# Design review: a minibinder against a streptococcal DUF4352 domain-containing protein

The starting design, a 72-residue minibinder, laid its second and third helices across a DUF4352 domain-containing protein from Streptococcus. All structures and binding outcomes described here were computed rather than measured.

Target sequence: MTGSSSLIGDVEYVVHSKELANRVGNEYFGEDANGQYVIVSITVKNNGKKVISLSDKFFKLVKGDVEYEADSGAGIHVKDDSGANLLYSELNPENTATGKVVFDVSPETANDPNLQLQVQTGFWGTEKAMIHLN

Starting design: SRAEAIVRRGERLGNPEAAEELRAMFELYMRASRQARITPAEDGEMKAYYYRERERTLRKMERILEIAEALQ

The two are predicted to dock like this:
């Protein structure tokens, strides 16, 4: 994997890892995947001059022509190594945030060597880039 | 609010794990609520997205409380 990065406008994205799981959260408080969860660990750095909001809407998995949106229901249960969740947070200029984004896809897609992460700036995605996950 | 009531009720159950989980989920609820409020009216689709996410966090809080009550 990983350590792969992309700069889009004034925002930098670094992918640290791709993990697979059948469940997120703990035994009692969590969600089970319909297929298989792909959990991507990402750091975001705001090199711009204005605060940005973070959302799993900024991330999609891409396999060829097929796009997969993040699973927000699962993402709510996922914390980074420090116990933080990046969802709906704000990132000030010059700051970084690290967190995880979750996708529920078929096991075959989860293991596809050509799987990519699409990252975008802002909610509407006017600027996009692709980051290889394998 | 309903979210606040759920947190208070969870804290009274004597289940520290549930209380911690409810507080974490409430933080996400508050973030989504703030994002919805500061999103301009002309960005209605984005504003609606954050309100839906706020409601999702509330439903998760309700589920956590239900589970915690059943464990008593």
């Amino acid at each position: 994997m990983t350590g792969s990065s992309s700069l889009i406008g004034d925002v930098e994205y670094v992918v640290h890892s791709k993990e697979l799981a059948n469940r997120v959260g703990n035994e009692y408080f969590g969600e089970d995947a319909n297929g298989q969860y792909v959990i991507v660990s990402i750091t975001v750095k705001n090199n711009g001059k204005k605060v940005i909001s973070l959302s799993d809407k900024f991330f999609k998995l891409v396999k060829g022509d097929v796009e997969y949106e993040a699973d927000s229901g699962a993402g709510i249960h996922v914390k980074d190594d420090s116990g933080a969740n990046l969802l709906y947070s704000e990132l000030n200029p010059e700051n970084t945030a690290t967190g995880k984004v979750v996708f529920d896809v078929s096991p075959e897609t989860a293991n596809d060597p050509n799987l990519q992460l699409q990252v975008q700036t802002g909610f509407w995605g006017t600027e996009k880039a692709m980051i290889h996950l394998n | 609010s309903r979210a606040e009531a759920i947190v208070r009720r969870g804290e009274r159950l004597g289940n520290p794990e549930a209380a911690e989980e409810l507080r974490a989920m409430f933080e996400l609820y508050m973030r989504a609520s703030r994002q919805a409020r500061i999103t301009p009216a002309e960005d209605g689709e984005m504003k609606a997205y954050y309100y839906r996410e706020r409601e999702r966090t509330l439903r998760k809080m309700e589920r956590i409380l239900e589970i915690a009550e059943a464990l008593q």

Both helices touched target Phe29, Ile76 and Tyr88, and helix 3 also reached target Phe123 and Trp124. Each design below was made from, and compared with, the best so far, called the template. Residues belong to the binder unless marked as the target's.

## 1. Q35I + R56Q

Gln35 hydrogen-bonded to target Ser53 and Glu90, while Arg56 rested against target Ser72 and Ile76. The variant's predicted affinity stayed about level with the template, which was kept. Ile35 lost both bonds but still touched target Tyr88; new hydrogen bonds, including one from Gln56 to target Ser72, may have compensated.

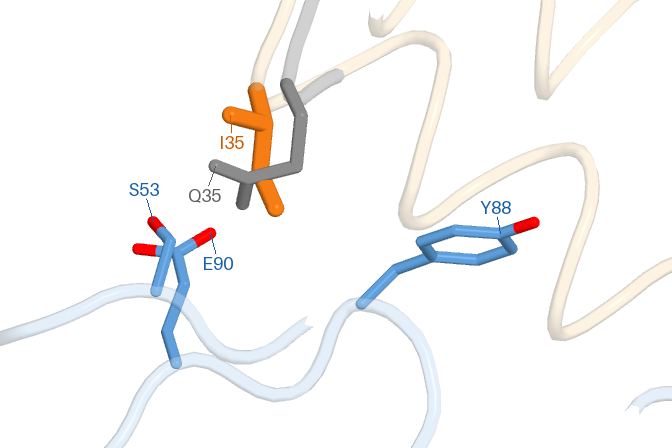
Q35I, with the old side chain gray, the new one orange, and target Ser53, Tyr88 and Glu90 blue. Here and below, any dashes link polar atoms that lie close in one sampled model; the description keeps to bonds found in a majority of the models.

## 2. R31E + R56L + I64M

Arg31 hydrogen-bonded to the backbone of target Asn85 and Leu87, Arg56 touched target Ser72 and Ile76, and Ile64 met target Phe29. With these substitutions, the complex was predicted to form far less readily. No reliable binding arrangement emerged. Glutamate cannot donate arginine's hydrogen bonds, a plausible cause, though R31E was never tested alone.

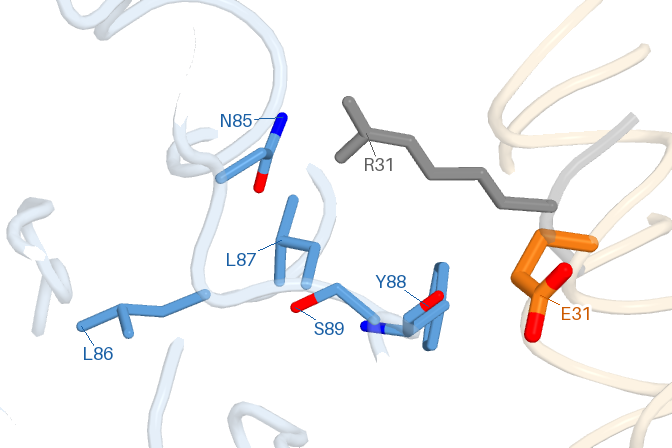
R31E beside target Asn85, Leu87 and Tyr88.

## 3. A32Y

Ala32, in helix 2, sat against target Tyr88. When assessed, the modelled binder greatly underperformed the template. It could not be placed with confidence, suggesting that a tyrosine ring did not fit where a methyl group had.

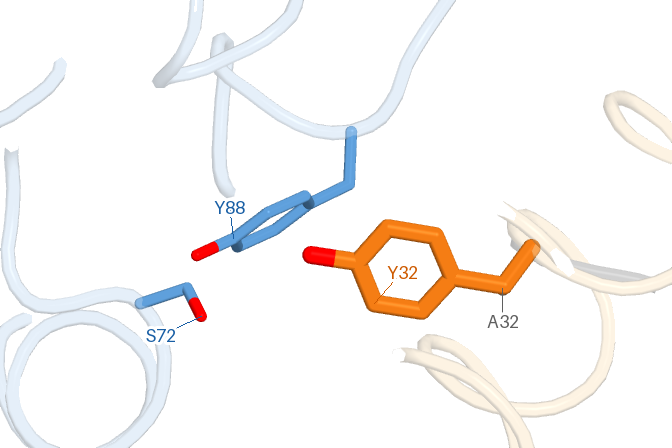
A32Y beside target Ser72 and Tyr88.

## 4. K60T

Lys60, in helix 3, formed a salt bridge with target Glu31 and hydrogen bonds with target His77 and the Gly73 backbone. With K60T applied, predicted binding was enhanced, and this design became the template. Thr60 exchanged those interactions for contact with target Ile76. A short side chain may have suited this hydrophobic spot by avoiding the cost of partly burying a charge.

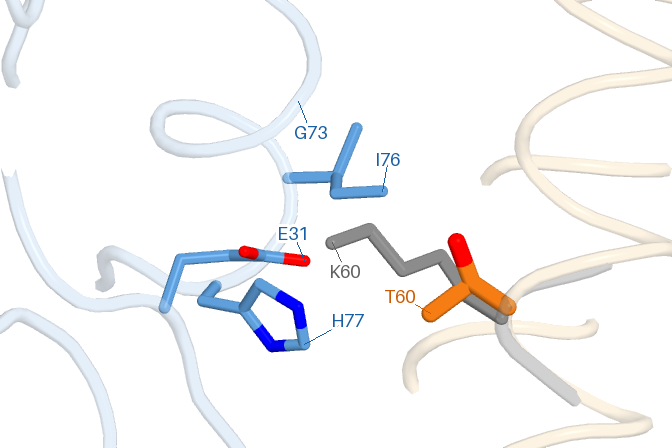
K60T among target Glu31, Gly73, Ile76 and His77.

## 5. E45D + Y49F

Early in helix 3, Glu45 lay against target Phe123 and Trp124, and Tyr49 hydrogen-bonded to target Ser55. For this pair, predicted binding suffered. The shorter Asp45 reached only target Trp124, while Phe49 kept its ring contacts but lacked the bonding hydroxyl. Either loss could have mattered.

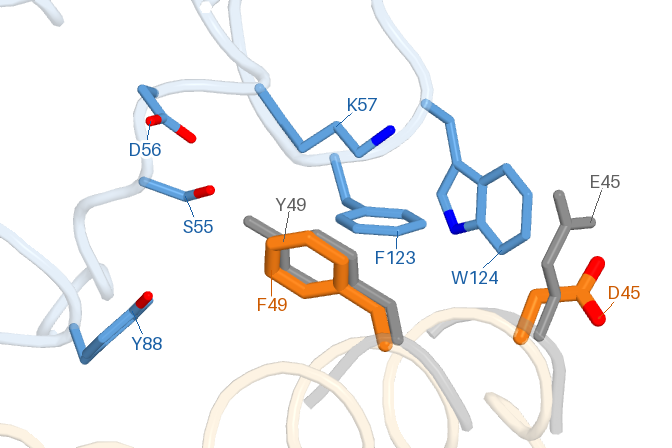
E45D + Y49F near target Ser55, Lys57, Phe123 and Trp124.

## 6. E45Y + Y49W

Larger aromatics replaced the same residues, which faced target Ser55, Lys57, Phe123 and Trp124. Compared with the template, they produced looser computed binding. Tyr45 kept both aromatic neighbours, and Trp49 gained target Tyr88 but lost the bond to target Ser55. That loss, shared with design 5, suggested that the Tyr49 hydroxyl was useful.

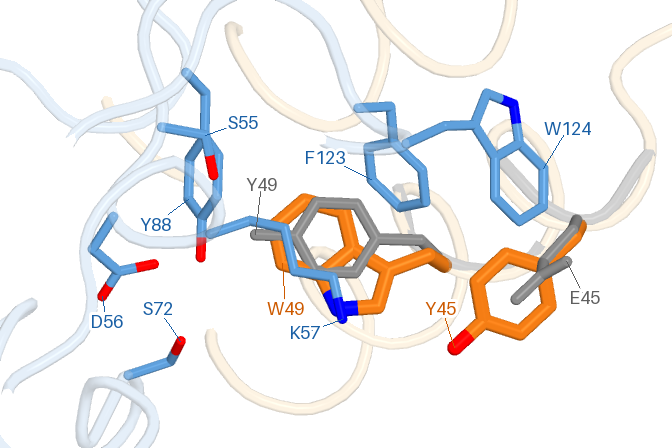
E45Y + Y49W near target Ser55, Tyr88, Phe123 and Trp124.

## 7. M25Y + R56E

Met25 and Arg56 both touched target Ile76, the arginine also meeting target Ser72 and Gly73. The variant's predicted affinity sank far below the template's. Tyr25 held its contact, but Glu56 had no stable partner, and Glu21 lost a salt bridge to target Lys79. An acid may have suited this patch poorly, or the rigid tyrosine may have displaced helix 2.

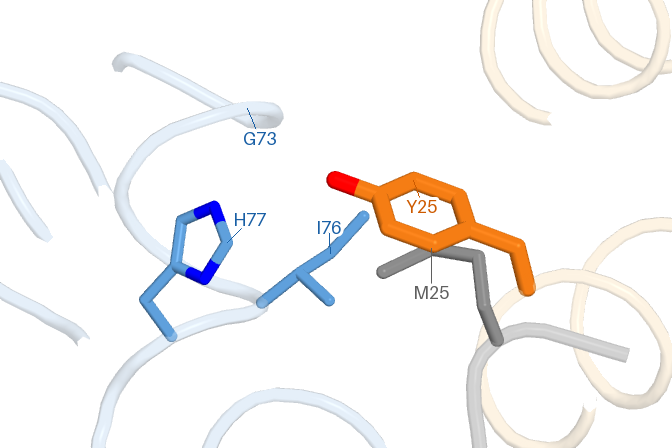
M25Y beside target Gly73, Ile76 and His77.

## 8. A24S + E42S

Ala24 grazed target Lys79, and the loop residue Glu42 had no lasting target contact. After both substitutions, the complex was expected to form about as readily, and neither was carried forward. Ser24 gained a hydrogen bond to target Lys79, perhaps worth little in competition with water.

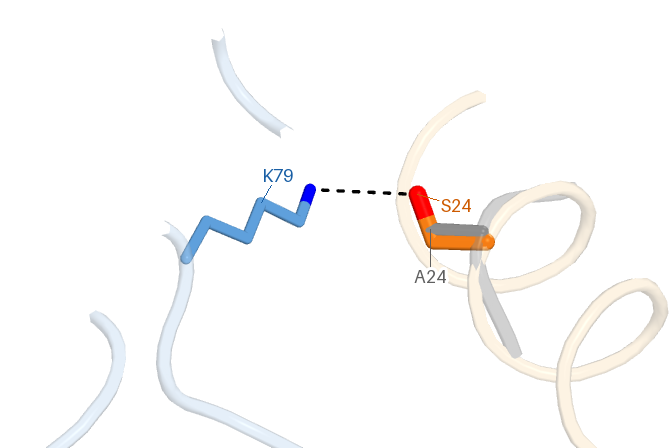
A24S beside target Lys79.

## 9. E21D + L71S

Glu21 touched target Phe29 and paired with target Lys79, while Leu71, ending helix 3, met target Tyr28. This binder underperformed the template in the predictions. Asp21 traded the salt bridge for a hydrogen bond to target Asn26, and Ser71 lost contact. The shorter side chains probably could not reach those former partners.

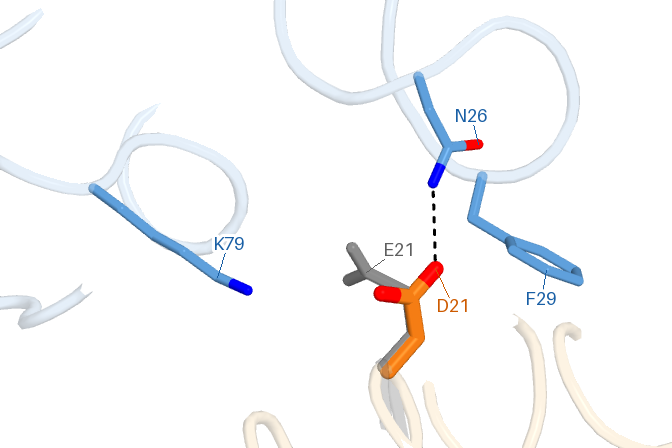
E21D among target Asn26, Phe29 and Lys79.

## 10. E17I + E20L + L28M

Along helix 2, Glu17 hydrogen-bonded to target Asn26, Glu20 brushed target Lys79, and Leu28 nestled among target Ile76, Asn85 and Tyr88. With all three replaced, modelled binding was reduced. Ile17 lost the bond, Leu20 found no partner, and Met28 lost target Tyr88. Branched leucine may have fitted position 28 better, though its contribution was not isolated.

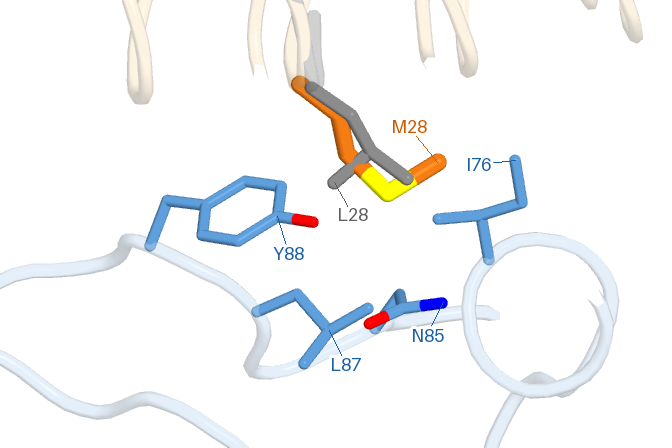
L28M among target Ile76, Asn85, Leu87 and Tyr88.

## 11. A18L + E21A + A68E

Ala18, Glu21 and, marginally, Ala68 bordered target Phe29. Here predicted binding suffered greatly. Leu18 met target Tyr28 instead, Ala21 and Glu68 made no persistent contact, and Glu17 also left the phenylalanine. Uncovering that ring, along with losing the Glu21 salt bridge, was a likely cause.

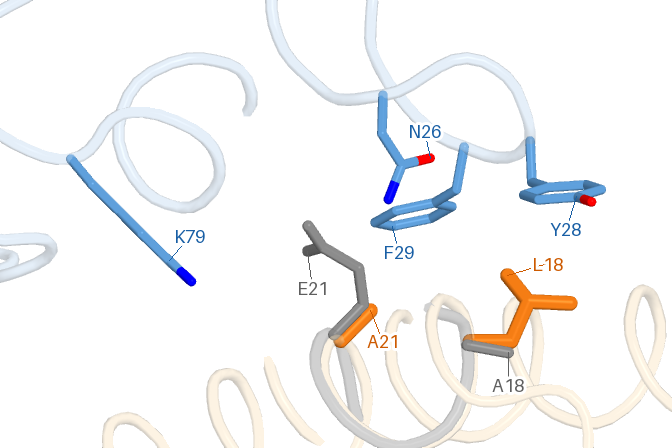
A18L + E21A near target Tyr28, Phe29 and Lys79.

## 12. D43F + T60L

Asp43, in the loop, skimmed target Trp124, and Thr60 touched target Ile76. Relative to the template, the pair gave looser predicted binding. Phe43 did not settle on the target, while Leu60 added target His77. The contacts did not clearly explain the decline.

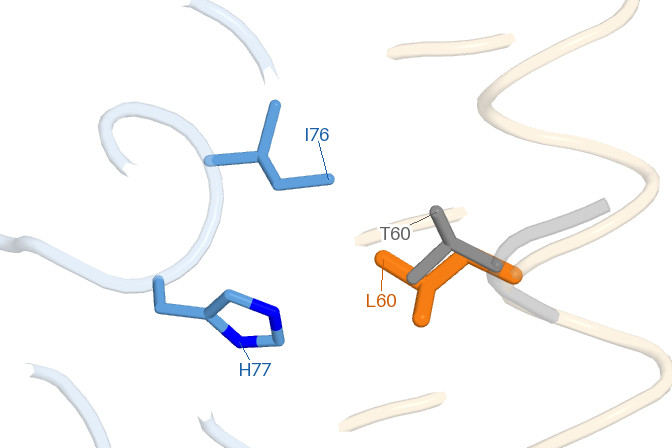
T60L beside target Ile76 and His77.

## 13. E42S + R56L + I64T

Glu42 had no regular target partner, Arg56 lay across target Ser72, Gly73 and Ile76, and Ile64 touched target Phe29. Predicted affinity rose above the template's, and all three substitutions were carried forward. Leu56 and Thr64 kept those contacts, Ala68 closed on target Phe29, and Glu53 hydrogen-bonded to target Ser72 while nearing target Asp56. Leucine may have covered its patch without the cost of a charge, and the smaller threonine may have let helix 3 settle, but neither was tested alone.

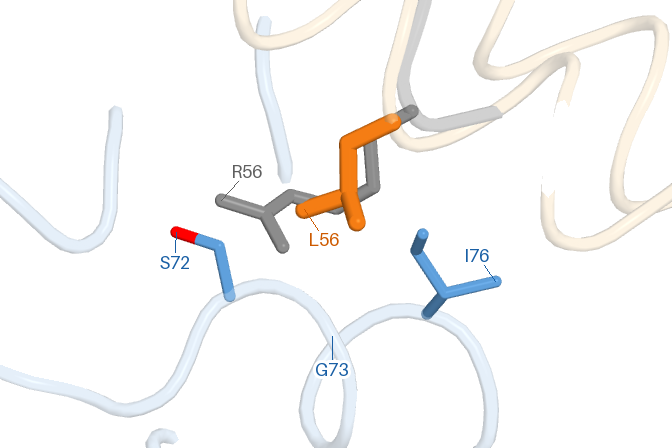
R56L against target Ser72, Gly73 and Ile76.

## 14. E53Q + T57V

Glu53 hydrogen-bonded to target Ser72 and Tyr88 near the negative target Asp56, while Thr57 lightly touched target Ile76 and Tyr88. With both substituted, the complex was predicted to form more readily, making this the template. Gln53 kept both bonds without the charge, and Val57 rested on target Ile76. Reduced repulsion, better hydrophobic contact or both probably helped.

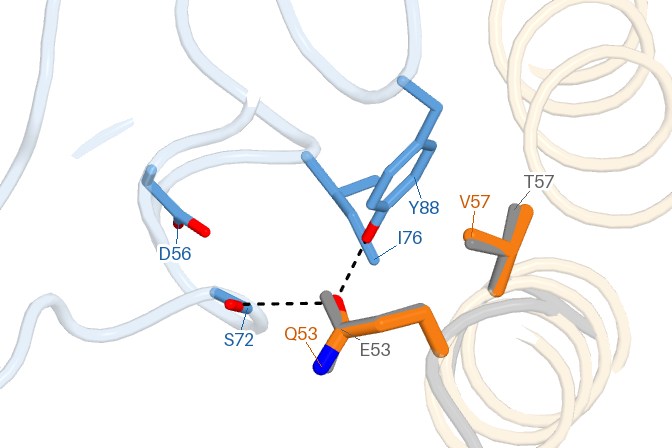
E53Q + T57V near target Asp56, Ser72, Ile76 and Tyr88.

## 15. L28F + A32I + E45A

Leu28 and Ala32 adjoined target Tyr88, and Glu45 met target Phe123 and Trp124. On assessment, the modelled binder underperformed the template. Phe28 lost target Leu87, Ala45 lost target Phe123, and although Ile32 still touched target Tyr88, Tyr50 no longer did. Crowding around that ring would be consistent with design 3.

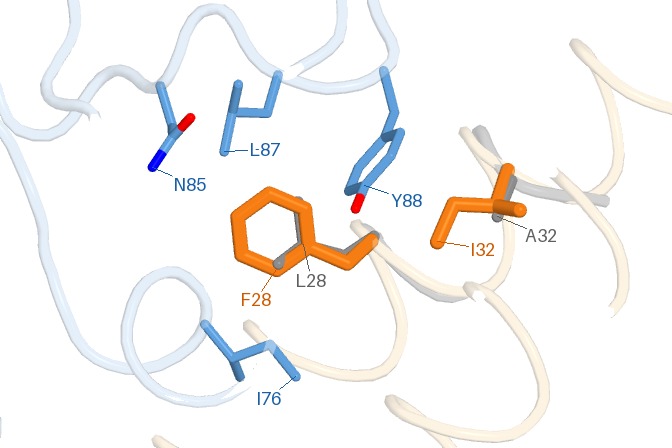
L28F + A32I near target Ile76, Asn85, Leu87 and Tyr88.

## 16. E17V

Glu17 hydrogen-bonded to target Asn26 and leaned on target Phe29. With E17V applied, predicted binding was roughly maintained, and the template stood. Val17 kept only the ring contact, suggesting that the hydrogen bond contributed little.

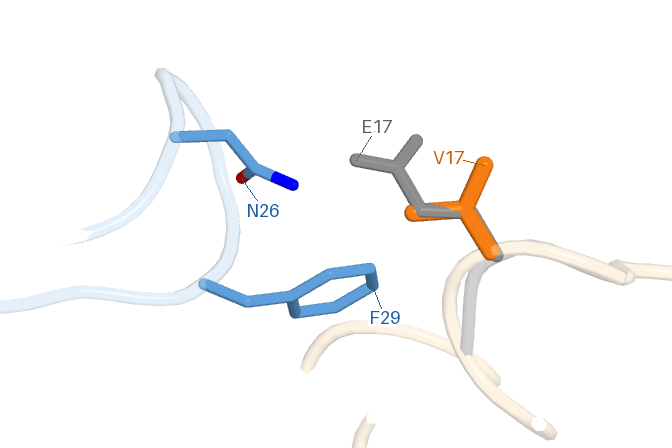
E17V beside target Asn26 and Phe29.

## 17. E17D + R63I

Glu17 met target Asn26 and Phe29, while Arg63 formed a salt bridge with target Glu31 and bonded to the target Gly30 backbone. Predicted binding was essentially unaffected, so the template stayed. Asp17 only grazed the ring, and Ile63 lost both interactions. These polar contacts were apparently dispensable.

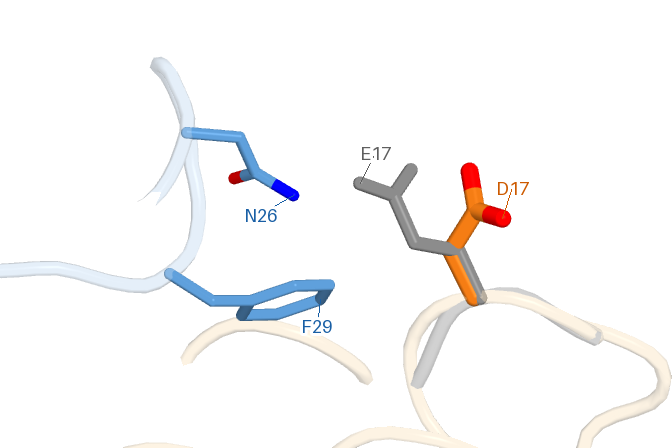
E17D beside target Asn26 and Phe29.

## The resulting design and the target's preferences

Design 14 was the best overall, with far better predicted binding than the start and a confidently modelled interface. It carried E42S + E53Q + R56L + T57V + K60T + I64T.

Final sequence: SRAEAIVRRGERLGNPEAAEELRAMFELYMRASRQARITPASDGEMKAYYYRQRELVLRTMERTLEIAEALQ

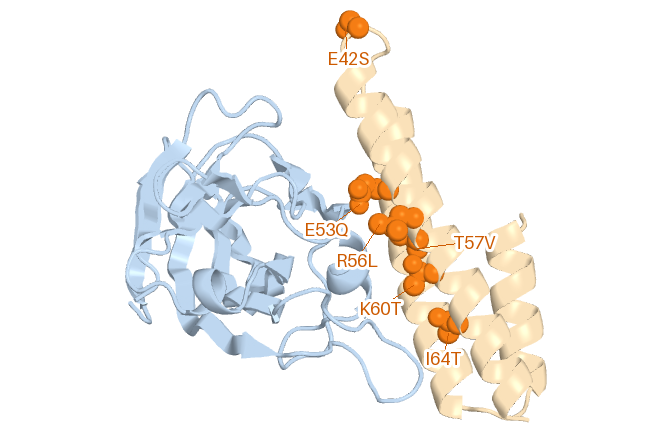
The final complex, with the target pale blue, the binder pale orange and the substituted side chains as orange spheres.

The predictions favored uncharged side chains around target Ile76: Met25, Leu28, Leu56, Val57 and a compact Thr60, the only gain traced to a single substitution. Around target Tyr88, they favored a small Ala32 and a neutral hydrogen-bonding Gln53. The best designs also kept target Phe29 covered by Ala18, Glu21 and the end of helix 3, with Leu71 on target Tyr28 and Glu45 on target Phe123 and Trp124. Hydrogen bonds from Arg31 and Tyr49 appeared worth preserving, whereas those from positions 17, 35 and 63 seemed replaceable.

The clearest thing to avoid was a bulky ring at position 32. On the less direct evidence of combined substitutions, the predictions also disfavored acids at 31, 53 or 56, replacing Leu28 or Tyr49, and uncovering target Phe29.